# Fitting a nanobody to phage tail assembly chaperone G

The surface this nanobody covers on phage tail assembly chaperone G from Terribacillus has three parts: a helix with exposed hydrophobic side chains, a neighbouring loop, and an acidic tail carrying a phenylalanine. All structures here are computed, and each effect reflects a model's assessment of the interface, not a measurement.

Target sequence: MALTLKLTLTDDKGKQKEKLYTINKVKAVFLRKALEQDMRIDYTEMKLEVVDELVGFCVDVFGHQFSADEFYEGLNTDELFQTVGRIKAYCRGVQGITEANPPAADEEFEENKDTEPVGK

Starting nanobody: QVQLQESGGGLVQAGGSLRLSCAASGTNSFILFAGWYRQAPGKEREFVATINVLGGTKYADSVKGRFTISRDNAKNTVYLQMNSLKPEDTAVYYCAVRLNSRTKRDYWGQGTQVTVSS

Here is the predicted structure of the unmutated complex.
Amino acid sequence: MALTLKLTLTDDKGKQKEKLYTINKVKAVFLRKALEQDMRIDYTEMKLEVVDELVGFCVDVFGHQFSADEFYEGLNTDELFQTVGRIKAYCRGVQGITEANPPAADEEFEENKDTEPVGK
Amino acid sequence: QVQLQESGGGLVQAGGSLRLSCAASGTNSFILFAGWYRQAPGKEREFVATINVLGGTKYADSVKGRFTISRDNAKNTVYLQMNSLKPEDTAVYYCAVRLNSRTKRDYWGQGTQVTVSS
Repeated sequence: MALTLKLTLTDDKGKQKEKLYTINKVKAVFLRKALEQDMRIDYTEMKLEVVDELVGFCVDVFGHQFSADEFYEGLNTDELFQTVGRIKAYCRGVQGITEANPPAADEEFEENKDTEPVGK
Repeated sequence: QVQLQESGGGLVQAGGSLRLSCAASGTNSFILFAGWYRQAPGKEREFVATINVLGGTKYADSVKGRFTISRDNAKNTVYLQMNSLKPEDTAVYYCAVRLNSRTKRDYWGQGTQVTVSS
């Protein structure tokens, strides 16, 4: 099963072009890396270093068919993290699995110490 | 100020479907982590589903295969698609979100009633 990524990139004349990139198989090293990232990274703190690491992982998975700069250029901000997530899920060998590793056992919301109900 | 607008609850017959929505407004921050919880009368609030910033999900065993959490980052909205509903799913459903803001606060909705008749 293939994974396709669309990036909208600007050429030298300032025109936007859609480019499609495809991979058909993923080496086990990327499965291992995806699992290691899920165990280590606190996804509730998306600092630049973390985002750059995740983007670099996506570039590596696609065999450097595009650069990190092109990945950032080619996606809108509301597409970035879902695209990273889709690529990581593909590395786990199953399309459509929305459960990565289980969240850390304590990824739960705090009770309403700092939260007000909506609508009043 | 951040506001969560929950919608989509109501009365449905067993075997039916509902889709809950939770839209975050009053902020430019995106949702880092979101979830749905439910509370039936006389019971403790229980976990239903969560979705992280990368789209990774977790579900309570009682809803796996029937419920799907999803998100639309362009609308800053989280959804819970509930299929094959059972009377035991009857509860007030609350959404909760953690935003990518300087405070990193957790926000809870007011809740929406879901009632499943047999």

At the start, binder Phe30, Val53 and Leu54 gather around Phe81 on the target helix. Binder Leu32 and Arg98 meet the target loop at Thr44, while binder Phe33, Tyr37, Ala96, Asp106 and Trp108 surround Phe109 in the target tail. Every replacement is made in the binder, and each variant is compared with the template, the best design so far.

## F30L/G35R/T50I

What happens when F30L/G35R/T50I alters CDR1 and CDR2 together?

Prediction: The effect is about neutral, and the starting design remains the template. Leu30 rests on target Phe81 as phenylalanine did. Unlike glycine, Arg35 forms a salt bridge with target Glu108, bonds to the Ala105 backbone and lies against Phe109. Ile50, like threonine, only grazes the tail. The added contacts bring no clear net benefit.

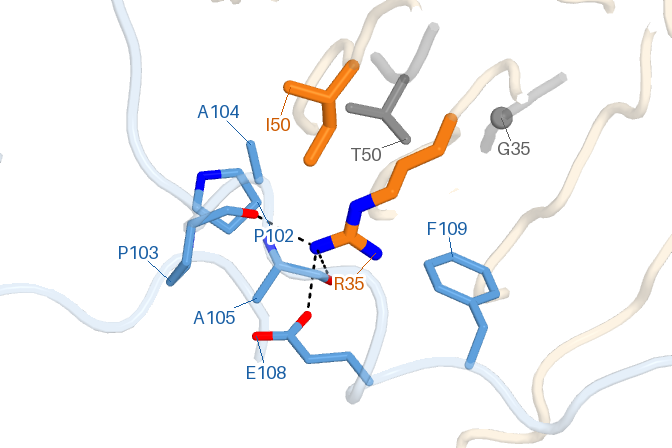
G35R/T50I near target Pro103, Ala105, Glu108 and Phe109, with old side chains gray, new ones orange and target residues blue. Dashes in these pictures mark polar contacts in a single prediction; the text goes by what most predictions agree on, which may be fewer bonds.

## G56F/N100M

How does the interface respond to the hydrophobic side chains of G56F/N100M?

Prediction: This variant is more likely to bind, by the model, and becomes the template. Gly56 hardly reached the target, whereas Phe56 lies against target Gly85, Lys88, Asn101 and Pro102. Met100 reaches target Phe81, where asparagine had no lasting partner. Either replacement may help by covering more of the helix, where glycine leaves room for a ring.

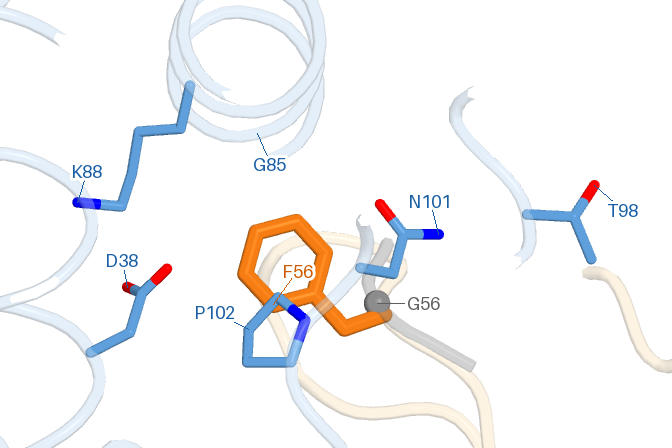
G56F beside target Gly85, Lys88, Asn101 and Pro102.

## T57A/D106H

What follows when T57A/D106H removes a hydroxyl and a negative charge?

Prediction: The effect is positive, and both replacements are carried forward. Ala57 lacks threonine's faint contact with the tail. His106 stays on target Phe109 but gives up aspartate's hydrogen bond to the backbone of target Glu110. It also removes a like charge near that glutamate, a plausible but unisolated source of the gain. Binder Tyr37 now bonds to the backbone of target Phe109.

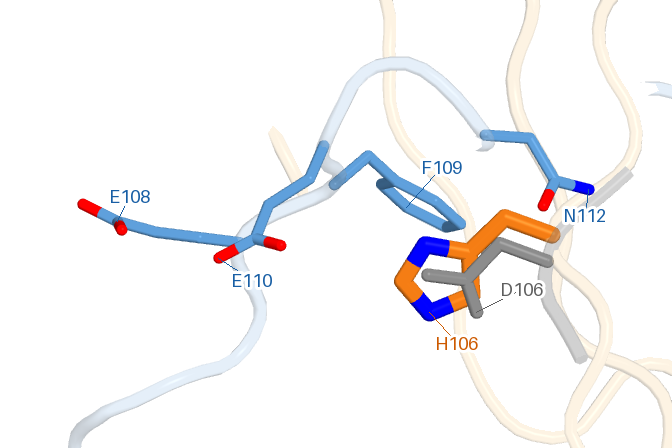
D106H among target Glu108, Phe109, Glu110 and Asn112.

## L32N/L54I

How does exchanging two leucines through L32N/L54I play out?

Prediction: By the model, binding is less likely, so the template stays. Leu32 rested on target Thr44, which polar Asn32 only brushes. Ile54 keeps target Tyr43, Phe81 and Val84 but loses Lys88. Looser packing at either position could be responsible.

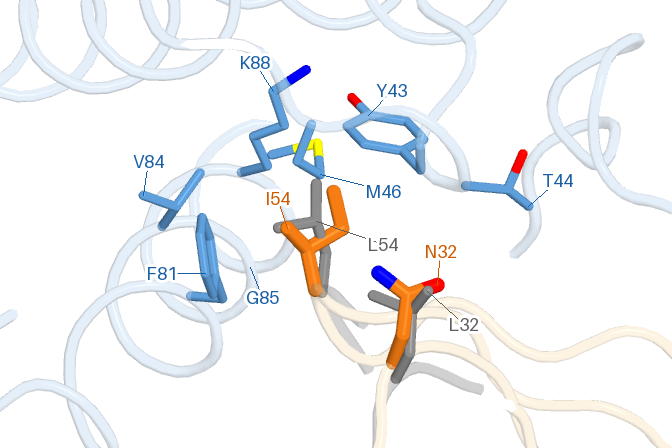
L32N/L54I with target Tyr43, Thr44, Phe81, Val84 and Lys88.

## F33D/F56E/A57T

What if F33D/F56E/A57T turns two rings into acids and restores a threonine?

Prediction: The effect is negative, and the nanobody adopts a different pose. Phe33 contacted target Thr44, Glu107 and Phe109, while Asp33 scarcely reaches Thr44. Glu56 trades packing on the helix for a salt bridge with target Arg92, but also approaches the like charge of target Asp38. Position 57 remains unengaged. The lost aromatic packing probably outweighs the new ion pair.

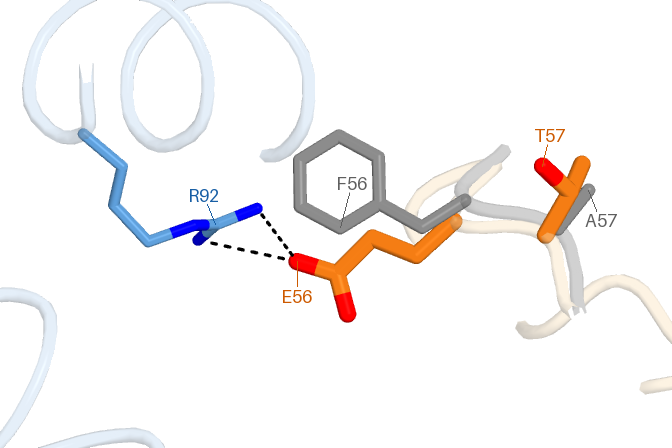
F56E/A57T with target Arg92, the old binder superimposed on the new pose.

## F33L/T103D

Where does F33L/T103D leave the design?

Prediction: It is about as likely to bind as before, by the model, and the template is unchanged. Leu33 preserves the ring's contacts with target Thr44, Glu107 and Phe109, and neither residue at binder position 103 has a steady partner. Position 33 apparently need not be aromatic.

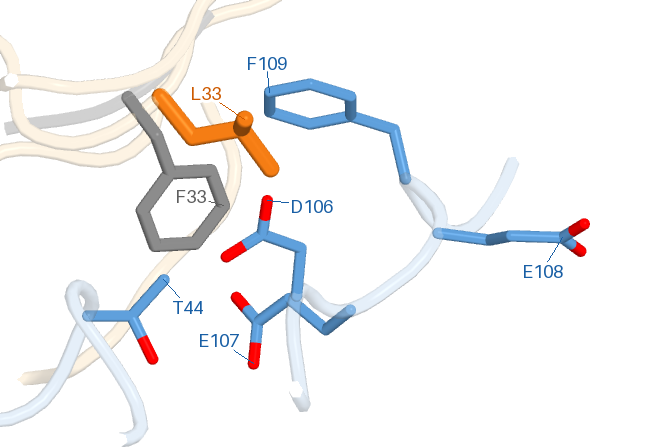
F33L next to target Thr44, Glu107 and Phe109.

## A57H/A96M

What comes of enlarging two alanines with A57H/A96M?

Prediction: The model finds binding less likely, and both alanines stay. His57 gains only glancing contact around target Glu99. Ala96 sat against target Phe109, but Met96 finds no stable partner. The pose shifts and binder Tyr37 loses its backbone hydrogen bond, suggesting that extra bulk unsettles the tail.

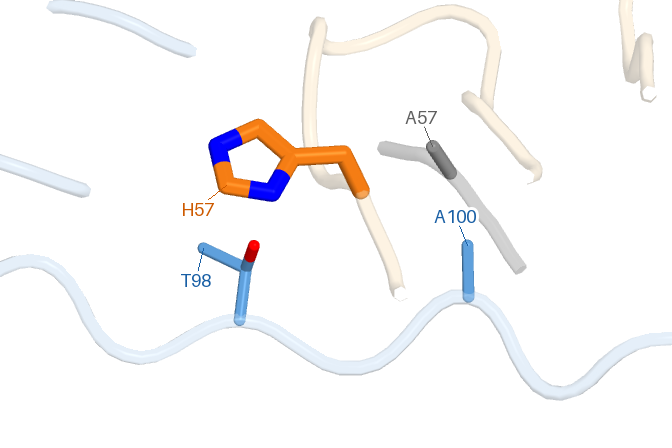
A57H near target Thr98 and Ala100.

## F30Y/L54S

How do the hydroxyl groups of F30Y/L54S affect things?

Prediction: The effect is strongly negative, and the variant is set aside. In the template, Phe30 touches target Thr77 and Asp78, and Leu54 nestles among target Tyr43, Phe81, Val84 and Lys88. Small, polar serine would probably fill that site poorly, but the model cannot place this variant reliably, so its contacts are unknown.

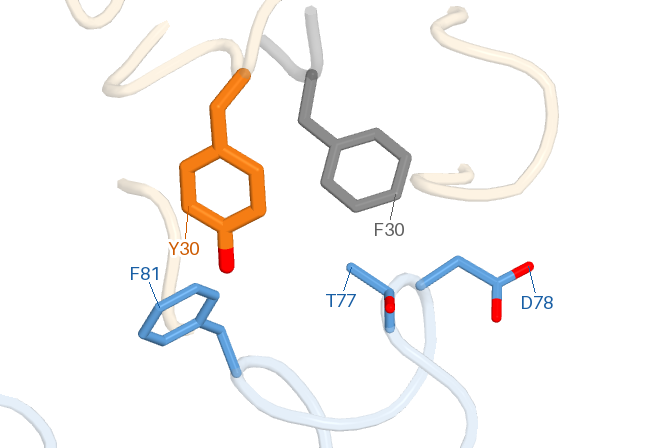
F30Y overlaid on the template's pose, with target Thr77, Asp78 and Phe81.

## F30Y/A96R

What does the same tyrosine do in the combination F30Y/A96R?

Prediction: This pair has a negative effect and is not kept. Tyr30 retains phenylalanine's contacts with target Thr77 and Asp78, while Arg96 only skims target Phe109, where alanine packed. As the pose shifts, binder Phe33 leaves that ring and binder Tyr37 again loses its hydrogen bond. The resemblance to the Met96 variant points toward crowding at position 96.

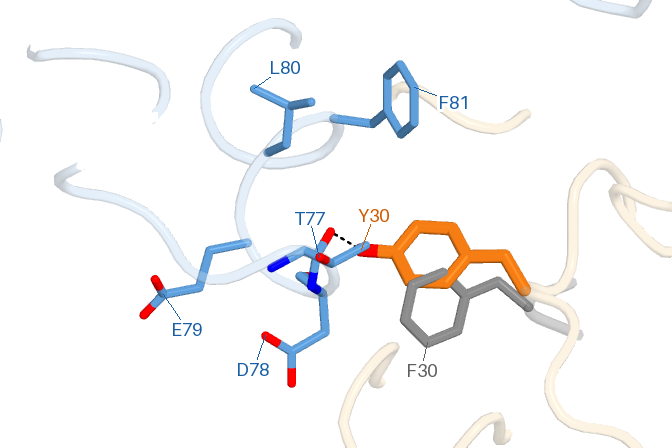
F30Y alongside target Thr77, Asp78 and Phe81.

## F30I/F33L/R98I

What results when F30I/F33L/R98I installs three aliphatic side chains?

Prediction: Binding becomes more likely, by the model, and this is the new template. Ile30 keeps target Thr77 and exchanges Asp78 for Phe81. Leu33 holds the old ring's partners. Arg98 contacted target Phe109, whereas Ile98 spans Phe109 and Thr44. Elsewhere, binder Leu32 and Met100 reach target Met46, and binder Lys104 pairs with target Asp42. Better nonpolar packing across the site may explain the gain, though no single replacement can claim it.

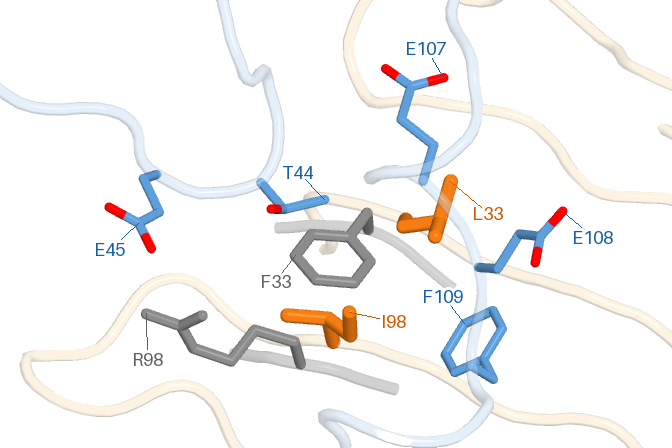
F33L/R98I with target Thr44, Glu107 and Phe109.

## N52R/T103V/H106T

How does this template take N52R/T103V/H106T?

Prediction: The effect is large and negative, leaving the template in place. Asn52 had a hydrogen bond to target Glu107 and His106 lay against target Phe109, while Thr103 had no regular partner. Arginine might seem suited to an acidic tail, but it is much longer than asparagine. With no dependable pose, the cause stays open.

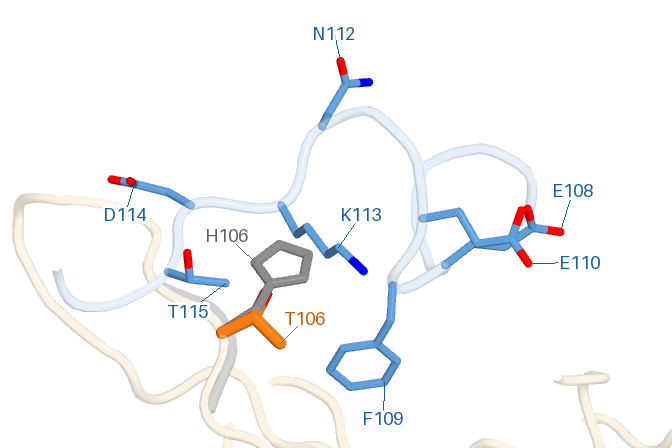
H106T placed on the template's pose, near target Glu108, Phe109 and Glu110.

## A57T/H106D

What happens if A57T/H106D brings back two starting residues?

Prediction: By the model, the variant is far less likely to bind, and it is dropped. Its placement is uncertain. In the template, Ala57 only brushes the tail while His106 contacts target Phe109. Returning an acid to the vicinity of target Glu110 is a reasonable suspect, consistent with the earlier gain from the opposite pair of replacements.

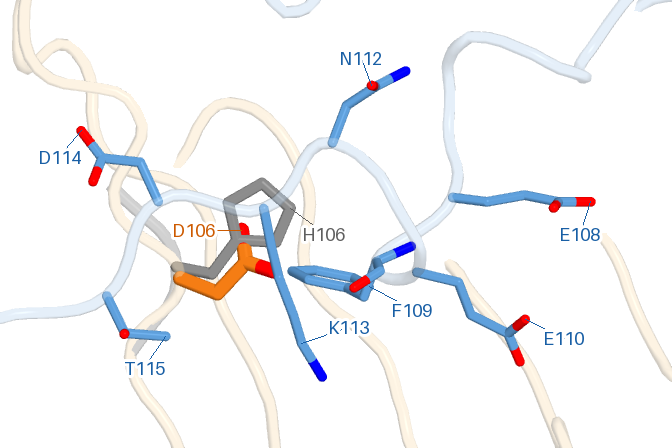
H106D mapped onto the template's pose, beside target Phe109 and Glu110.

## T50N/L54R/Y107L

What does T50N/L54R/Y107L do across CDR2 and CDR3?

Prediction: A strongly negative effect leaves the template unchanged. Thr50 touched target Phe109, Leu54 occupied the patch around target Phe81, and Tyr107 made no consistent contact. Burying arginine's charge in that largely nonpolar patch, near target Lys88, could be costly, although no trustworthy pose confirms this.

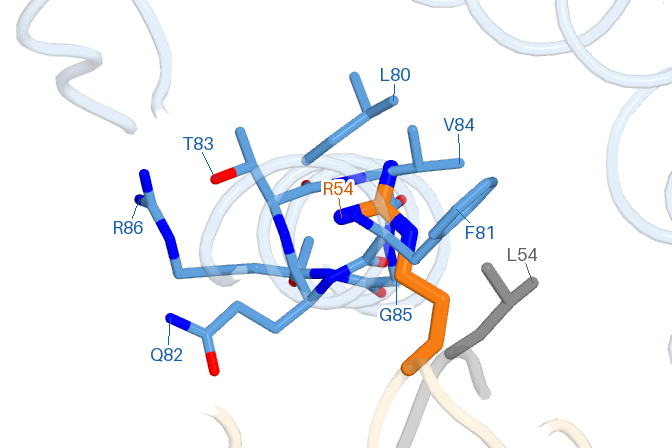
L54R set on the template's pose, with target Phe81, Val84 and Gly85.

## N52Y/G55L/I98V

How does resizing three residues with N52Y/G55L/I98V turn out?

Prediction: The model rates binding much less likely, and none is retained. Asn52 bonded to target Glu107, Gly55 grazed target Thr98, and Ile98 bridged target Thr44 and Phe109. The new contacts cannot be assigned. Tyrosine and leucine may crowd CDR2, and the shorter valine may reach less well.

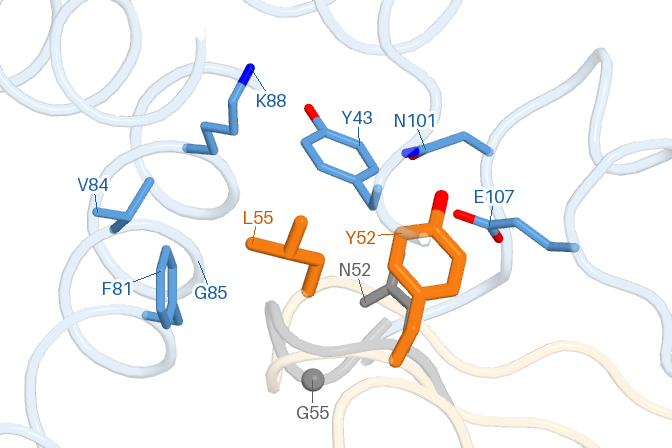
N52Y/G55L overlaid on the template's pose, with target Tyr43, Lys88, Asn101 and Glu107.

## L32F/K58E/K104E

What if L32F/K58E/K104E adds a ring and reverses two charges?

Prediction: The effect is sharply negative, so the template stands. Leu32 contacted target Thr44 and Met46, and Lys58 had no steady partner. Lys104 formed salt bridges with target Asp42 and Glu45 and a hydrogen bond to Thr44. Glutamate there would be expected to repel those acids, though the variant has no reliable pose to inspect.

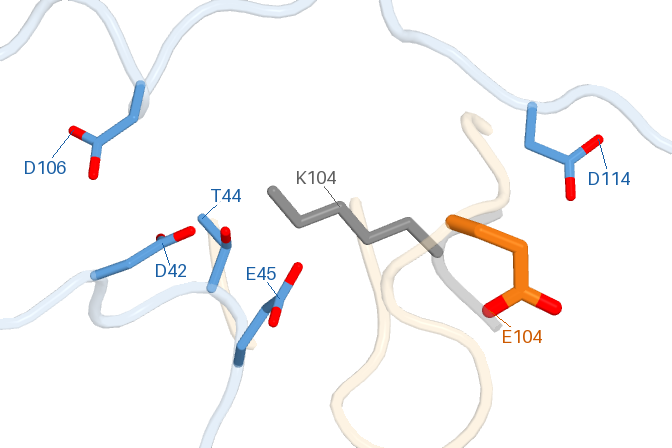
K104E placed on the template's pose, near target Asp42, Thr44 and Glu45.

## L32M/N52R/I98H

Where does L32M/N52R/I98H, with a replacement in each CDR, lead?

Prediction: Binding is far less likely, by the model, and the variant is discarded. Its pose is unresolved. The replacements put at risk Leu32's packing on the target loop, Asn52's bond to target Glu107, and Ile98's fit between target Thr44 and Phe109. Arg52 again accompanies a large loss, but a polar ring at position 98 could also contribute.

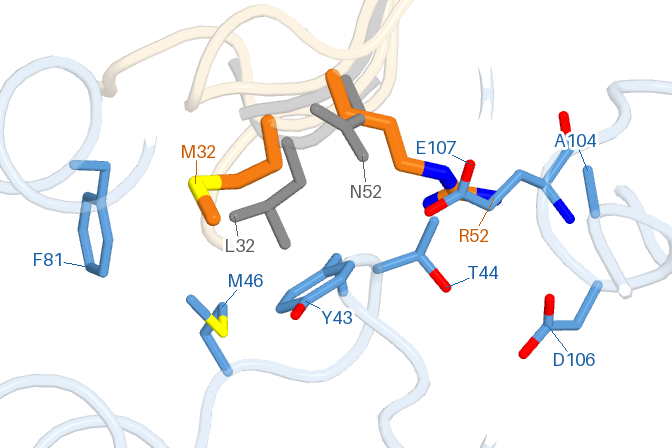
L32M/N52R mapped onto the template's pose, with target Thr44, Met46 and Glu107.

## A34L/L54M/I98Y

How do the longer side chains of A34L/L54M/I98Y fare?

Prediction: Their combined effect is strongly negative, and the template is kept. The nanobody sits differently. Met54 retains leucine's partners and adds target Gly85, but Leu34 loses alanine's faint touch on target Phe109, and Tyr98 keeps only target Thr44. A disturbed fit around the tail's phenylalanine seems a likelier explanation than lost packing at position 54.

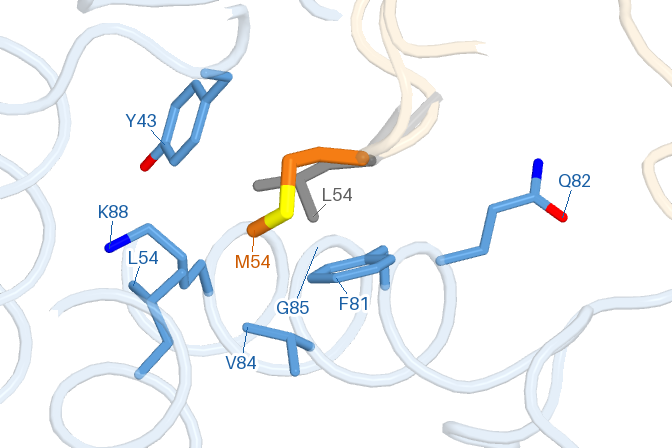
L54M with target Tyr43, Phe81, Val84, Gly85 and Lys88, the old binder superimposed on the new pose.

## F56G/H106D

What follows from restoring glycine and aspartate through F56G/H106D?

Prediction: This variant is much less likely to bind, by the model, and is not adopted. Glycine removes the ring that lay on target Gly85, Lys88 and Thr98, while aspartate puts an acid where histidine met target Phe109. Lost packing and repulsion from the tail may both matter, but the model settles on no convincing pose.

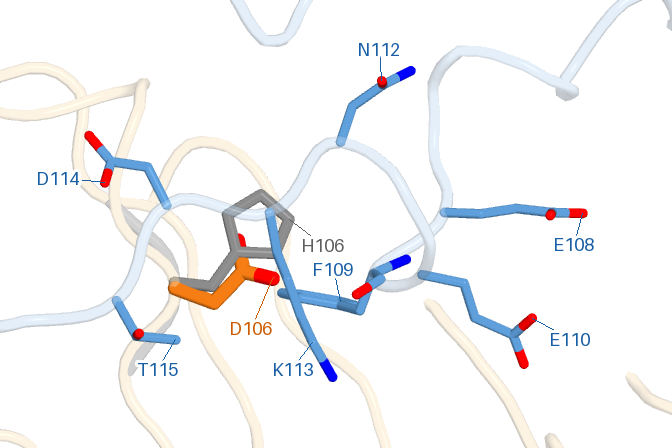
H106D set on the template's pose, among target Glu108, Phe109 and Glu110.

## What this target wants from a binder

The best design carries F30I/F33L/G56F/T57A/R98I/N100M/D106H. By the model, it is far more likely to bind than the starting nanobody, and its interface is predicted with moderate confidence.

Final nanobody: QVQLQESGGGLVQAGGSLRLSCAASGTNSIILLAGWYRQAPGKEREFVATINVLGFAKYADSVKGRFTISRDNAKNTVYLQMNSLKPEDTAVYYCAVILMSRTKRHYWGQGTQVTVSS

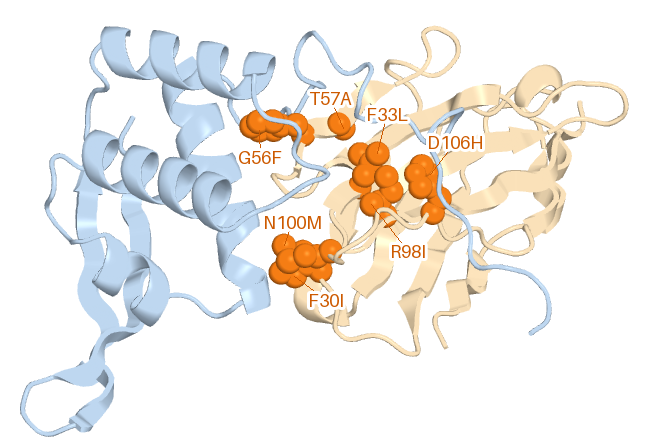
The whole final complex, with the target pale blue, the binder pale orange and side chains that differ from the start as orange spheres.

Because the replacements came in groups, preferences at single positions remain inferences. Over the target helix and loop, the predictions favor hydrophobic cover: binder Ile30, Val53, Leu54 and Met100 around target Phe81, binder Phe56 over target Gly85 and Lys88, and binder Leu32 on target Thr44 and Met46.

Around target Phe109, they favor a close-fitting cradle of binder residues: leucine or phenylalanine at 33, a small alanine at 96, isoleucine at 98 and histidine at 106, supported by framework Tyr37 and Trp108. The favored polar contacts include binder Asn52 with target Glu107 and binder Lys104 with target Asp42 and Glu45.

The predictions disfavor variants that put acids at binder positions 33, 56, 104 or 106, bulk at 52 or 96, or polar rings at 98, as well as those that replace Leu54. Overall, they favor snug nonpolar packing around the target's Phe81 and Phe109, with negative charge kept away from its acidic loop and tail.